# Redesigning a minibinder against bacterial transaldolase

The target was a bacterial transaldolase, or possibly one domain of it, and the binder was a 65-residue helical minibinder.

Target sequence: MKIFSTAPEGNELAQYVGVDYIKLSISTIESVTDWMKKNDNIAQPLLANIDILLMISHKYTTDANLLLEKRKIQEWKQVFNDWFTRCESKIPAKYRDGIKENGDALFEELEQYGQ

Starting binder sequence: SYKLTEREEELVQLQGVRLQRKLKKRGVVMTVEEAINLVREIWQKAEEDPENDDEFVALMNFLQQ

At the binding site, helix 1 of the starting design lay across the target helix bearing E12, Y16, V19, D20 and K23, and along the target loop from T61 to L67. Binder helices 2 and 3 covered target K2 and F4, with helix 3 also reaching T61.

All structures and binding outcomes here were computed, with no measurements behind them. Each variant added one swap to the parent sequence, meaning the best design up to that point.

## 1. R18Y

The R18Y variant, altered in helix 1, was predicted to bind more weakly than the parent sequence. Arginine had formed a salt bridge with target D63, hydrogen-bonded to the backbone of S57 and T62, and rested against T61 and T62. Tyrosine could not be placed reliably, so its contacts remained unknown. A bulky neutral ring was plausibly a poor substitute for a flexible cation. The swap was dropped.

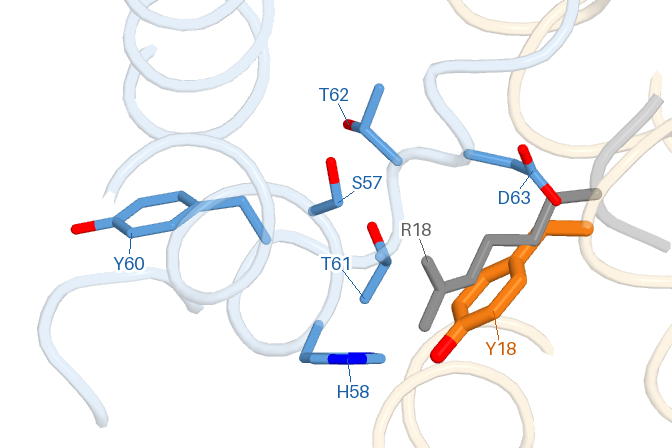
R18Y, with the old side chain in gray, the new one in orange, and target residues including S57, T61, T62 and D63 in blue. Dashes in these pictures mark polar contacts in a single prediction; the description keeps to bonds found in a majority of the models.

## 2. Q64A

Q64A, in helix 3, registered as a predicted regression from the parent sequence. Glutamine had hydrogen-bonded to the backbone of target K59 and leaned on T61, whereas alanine only grazed T61. Binder R18 picked up a bond to the target Y60 backbone, but this apparently did not make up for the shortened side chain. Q64 stayed.

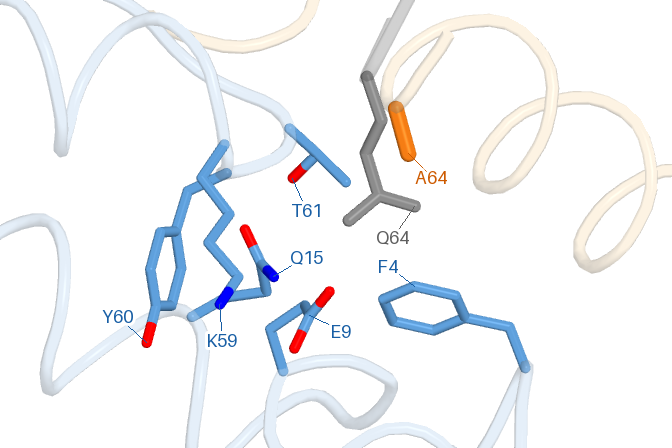
Q64A with target E9, K59, Y60 and T61.

## 3. F56L

When F56L was introduced into helix 3, modelled binding declined. The phenylalanine ring had lain against target K2 and F4. No trustworthy placement emerged for leucine, which left the explanation tentative: a smaller, nonaromatic side chain may have covered that surface less well. F56 was retained.

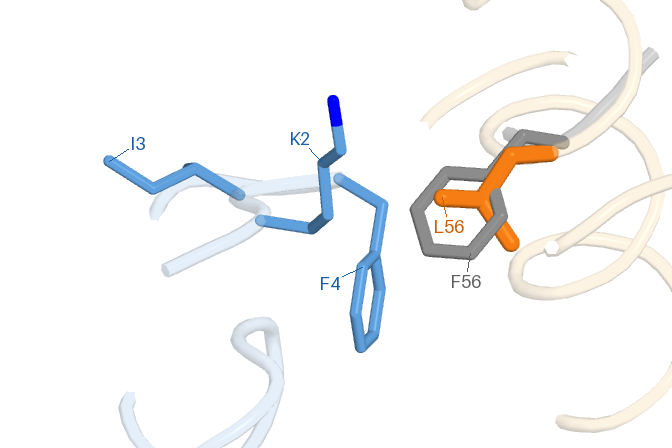
F56L beside target K2, I3 and F4.

## 4. V17A

For predicted binding, V17A in helix 1 was beneficial. Valine had touched target N65 and L66, and alanine kept only L66. Elsewhere, binder R7 no longer sat near the like charge of target K23. The smaller side chain may have let the helix settle more comfortably against the target loop. V17A entered the parent sequence.

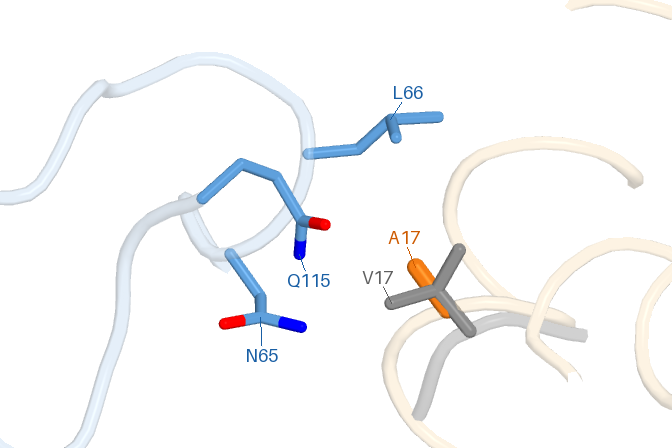
V17A with target N65, L66 and Q115.

## 5. N61Q

The binder with N61Q matched the parent sequence in predicted binding. This helix 3 asparagine had only brushed target F4, and the longer glutamine found no lasting partner. The salt bridge between binder E47 and target K2 also disappeared, at no evident cost. The swap was not kept.

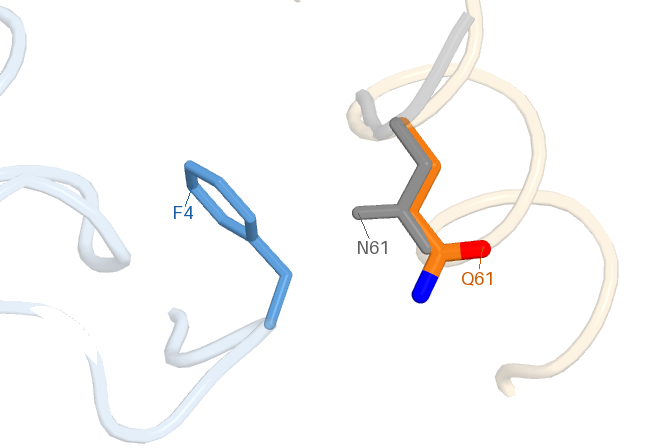
N61Q near target F4.

## 6. R7V

Given R7V in helix 1, computed binding dropped sharply. Valine still met target Y16 but could not replace arginine's salt bridge with D20. Neighboring binder E8 also lost its packing against target E12 and its backbone hydrogen bond to Y16. The damage thus seemed to extend beyond one charge pair, perhaps because a nonpolar, beta-branched residue sat poorly at this end of the helix. R7 remained.

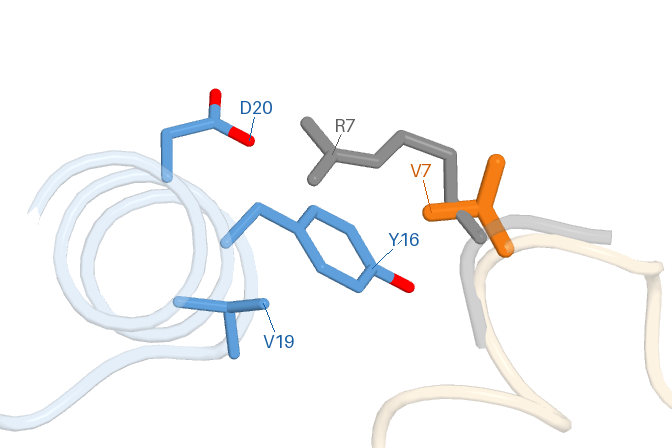
R7V with target Y16, V19 and D20.

## 7. R18E

The R18E variant was expected to bind far more weakly than the parent sequence. Glutamate stayed against target T62 and D63 but lost the T61 contact and the hydrogen bond to the S57 backbone. The salt bridge with D63 gave way to two negative charges in close quarters. Repulsion, together with a carboxylate's inability to donate hydrogen bonds, probably explained the large loss. The swap was rejected.

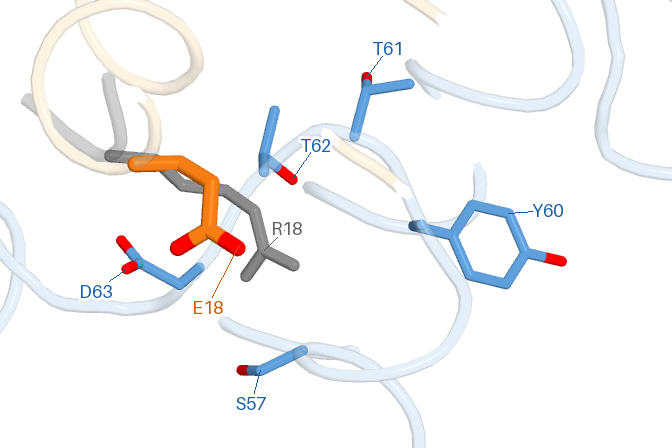
R18E among target S57, T61, T62 and D63.

## 8. E8Q

E8Q, in helix 1, came out as a predicted improvement on the parent sequence. Glutamate had pressed against target E12, another acid. Glutamine preserved that packing and added a hydrogen bond to E12, likely turning a repulsion into an attraction with little change in size. The backbone bond to target Y16 was lost, as was the bridge from binder E47 to target K2, while binder R21 gained a bond to target Q112. E8Q joined V17A in the parent sequence.

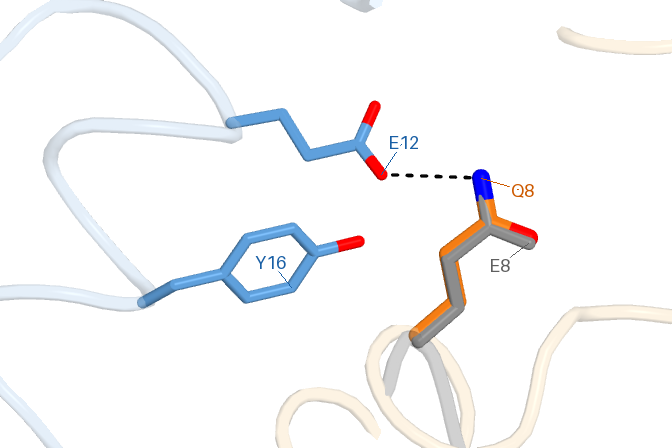
E8Q with target E12 and Y16.

## 9. L11F

When L11F was introduced into helix 1, predicted binding declined steeply. Leucine had nestled against target Q15 and Y16. Phenylalanine kept both and also reached V19 and T62, while binder Q8 lost its packing against target E12. Touching more of the target did not mean fitting it better, and the ring may have crowded a space suited to leucine. L11 stayed.

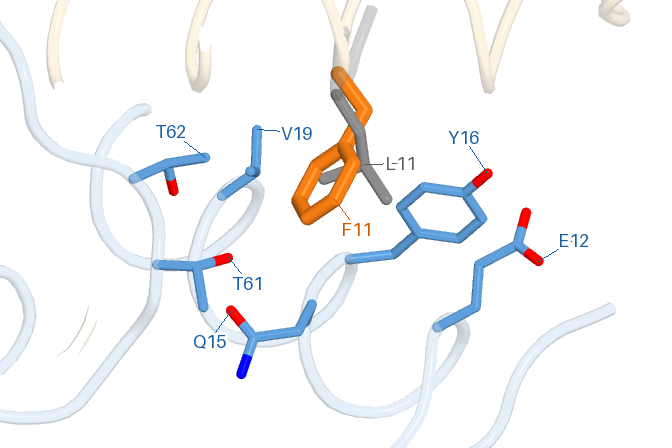
L11F among target Q15, Y16, V19 and T62.

## 10. E47Q

For modelled binding, E47Q in helix 2 was neutral. Both side chains lay against target K2, and glutamine removed a negative charge near target E12. Relieving that pairing brought no net gain here, possibly because the acid's general attraction to K2 had offset it. The parent sequence kept E47.

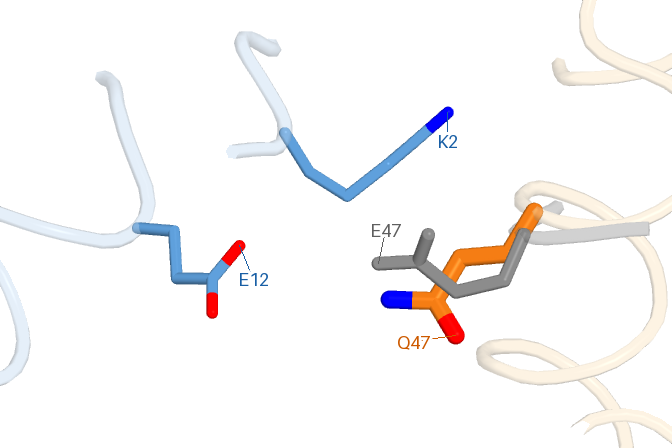
E47Q with target K2 and E12.

## 11. R18K

The binder with R18K was predicted to outbind the parent sequence. Lysine kept the hydrogen bond to the target S57 backbone, added one to the Y60 backbone, and stayed against T62 and D63. It gave up arginine's T61 contact and D63 salt bridge.

Nearby, binder R21 now bridged to target D63 and touched N65, releasing Q112, and binder A17 gained a backbone hydrogen bond to target N65. The compact ammonium group may have suited the loop's carbonyls while leaving D63 to another partner. R18K was carried forward with E8Q and V17A.

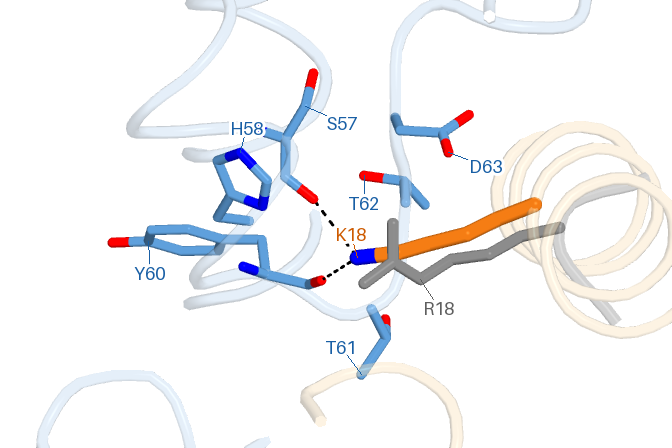
R18K among target S57, Y60, T62 and D63.

## 12. E41D

Given E41D, predicted binding stayed level. Neither acid made a persistent contact with the target from this helix 2 position, so shortening the side chain while preserving its charge presumably left the interface undisturbed. The swap was not adopted.

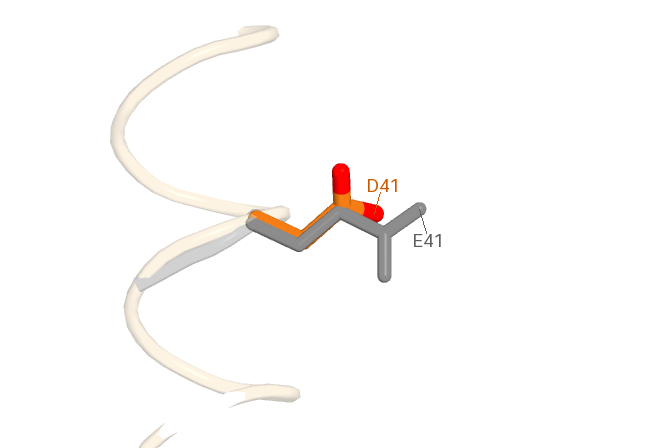
E41D, with no target residue close enough to be drawn.

## 13. K3V

The K3V variant was expected to bind on par with the parent sequence. In the loop ahead of helix 1, neither lysine nor valine engaged the target consistently, which probably explained why losing the charge mattered little. K3 remained.

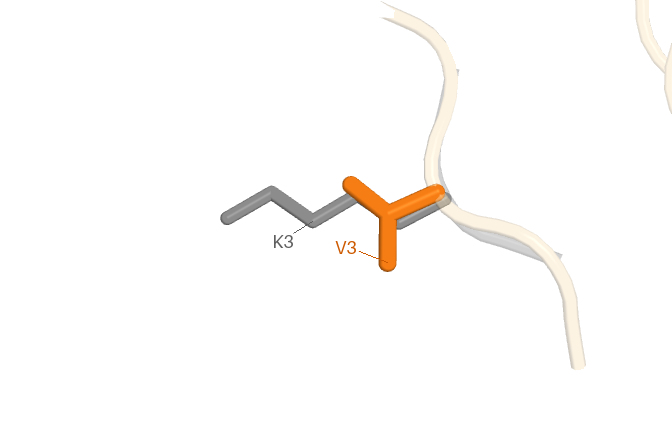
K3V, with no target residue within drawing range.

## 14. V28I

V28I registered no predicted change from the parent sequence. The position lay in the loop between binder helices 1 and 2, and neither residue held a contact with the target. The extra carbon apparently had nothing to add to the interface, and the swap was set aside.

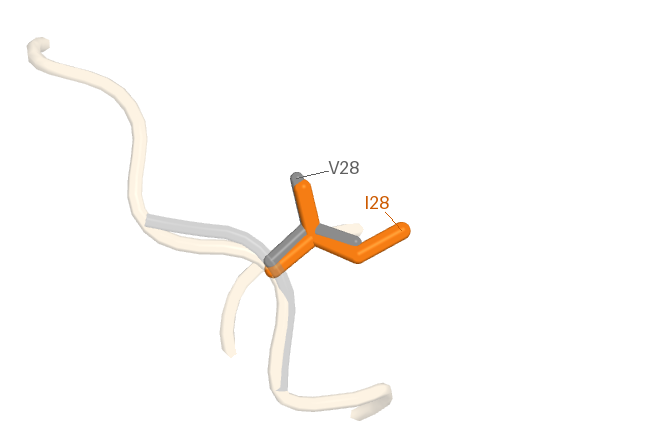
V28I, with the target too distant to be drawn.

## 15. R7F

When R7F was introduced into the parent sequence, computed binding declined. Phenylalanine preserved the contact with target Y16 but forfeited the D20 salt bridge. Binder E10 traded its contact with target V19 for a hydrogen bond to Y16, and binder L11 reached target E12. As with valine, a nonpolar group seemed ill suited to the space beside the target's acidic D20. The swap was dropped.

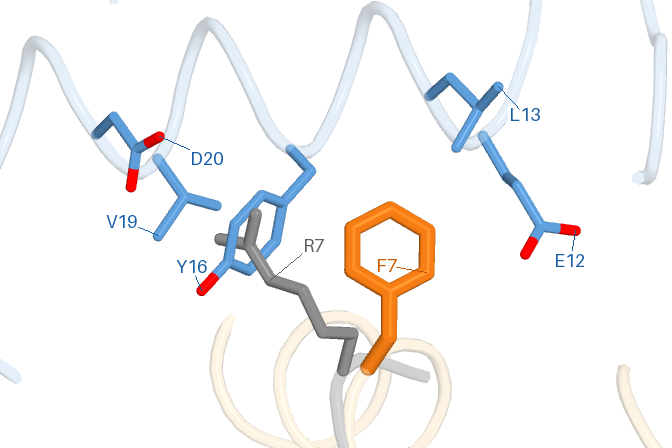
R7F with target E12, Y16, V19 and D20.

## 16. R7Q

For predicted binding, R7Q was neutral. Glutamine also kept the contact with target Y16 and lost the D20 salt bridge. Binder Q8 gained a backbone hydrogen bond to target Y16, while binder E10 left target V19.

The salt bridge therefore appeared dispensable, and its loss alone could not explain the valine and phenylalanine results. A flexible polar side chain may have been what mattered, or the added backbone bond may have compensated. With no gain, the parent sequence kept R7.

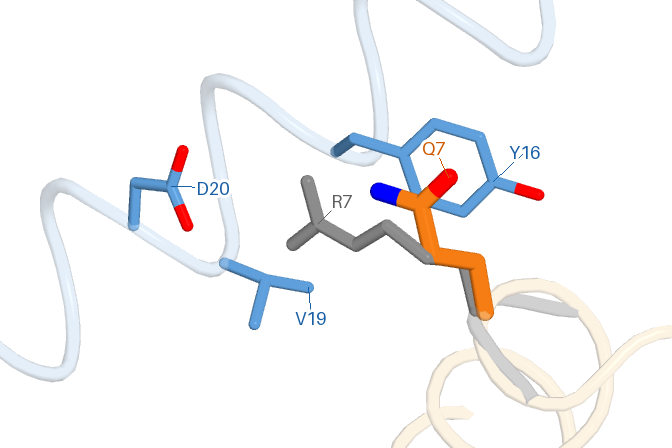
R7Q with target Y16, V19 and D20.

## 17. V32Q

The binder with V32Q matched the parent sequence in modelled binding. Valine in helix 2 had only skimmed target L66 and Q115, whereas glutamine hydrogen-bonded to Q115. Meanwhile, target N65 lost its backbone bond with binder A17 and its contact with binder R21. The gain and losses may have cancelled, and V32 stayed.

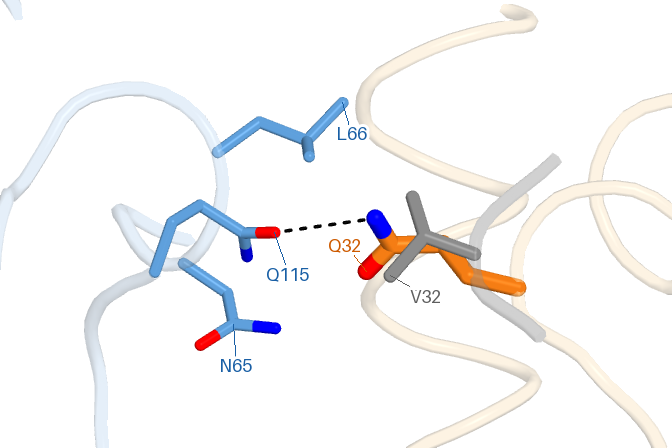
V32Q near target N65, L66 and Q115.

## 18. A17L

Given A17L, predicted binding dropped heavily. Leucine still touched target L66 but lost alanine's packing and backbone hydrogen bond with N65. The effects spread: binder E10 parted from target V19, and binder K25 and Q64 lost hydrogen bonds to target Q112 and E9, respectively, although Q64 gained contact with target Y60. The larger side chain probably wedged the helix away from the loop, consistent with alanine's earlier advantage over valine. The swap was rejected.

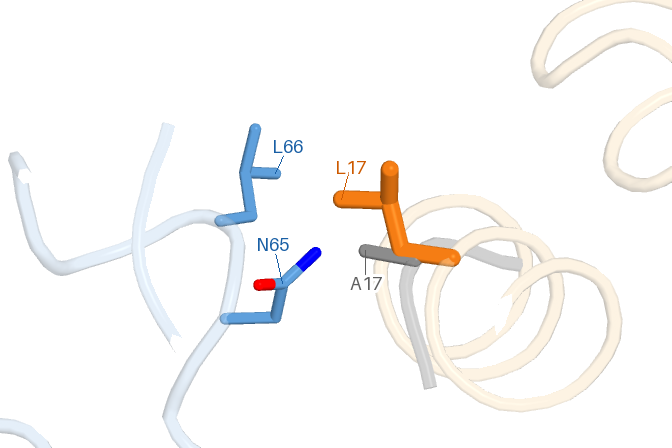
A17L beside target N65 and L66.

## The resulting design

The best design carried E8Q/V17A/R18K. It was predicted to bind far better than the starting sequence, and its interface was modelled with confidence.

Final binder sequence: SYKLTERQEELVQLQGAKLQRKLKKRGVVMTVEEAINLVREIWQKAEEDPENDDEFVALMNFLQQ

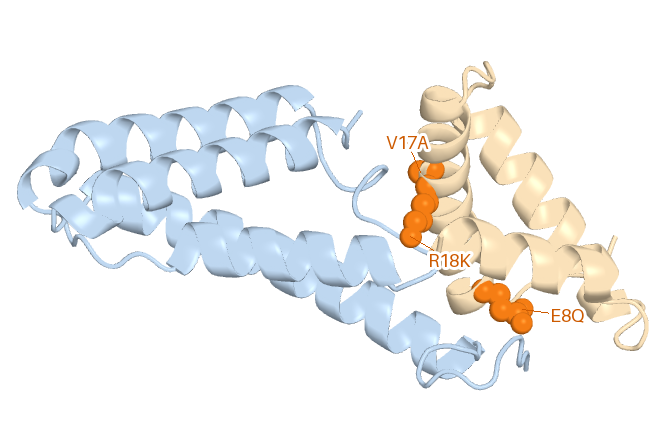
The whole final complex, with the target in pale blue, the binder in pale orange and the E8Q/V17A/R18K side chains as orange spheres.

## What this target wants from a binder

The predictions favored a closely fitted helix 1. At binder position 18, they preferred a flexible, positive hydrogen-bond donor facing the target backbone at S57 and Y60, with lysine ahead of arginine. Tyrosine and especially glutamate were choices to avoid. Position 17 did best with a small alanine against target N65 and L66, and position 11 with leucine against target Q15 and Y16. Enlarging these to leucine and phenylalanine, respectively, carried a large predicted cost.

Near the start of that helix, polar side chains were favored. Position 8 did better with a neutral amide than an acid opposite target E12. Position 7 accepted arginine or glutamine beside target Y16 and D20, but fared worse with nonpolar valine or phenylalanine.

On helix 3, the predictions favored aromatic F56 over leucine against target K2 and F4, though the structural reason was uncertain. They also favored Q64 over alanine, probably for its reach to target K59 and T61. Binder L14, Q15, R21, W43 and M60 helped form the modelled interface too, but were never varied, so their preferences remained open. The swaps tried at binder positions 3, 28, 32, 41, 47 and 61, at the edge of the interface or away from it, left predicted binding about where it was.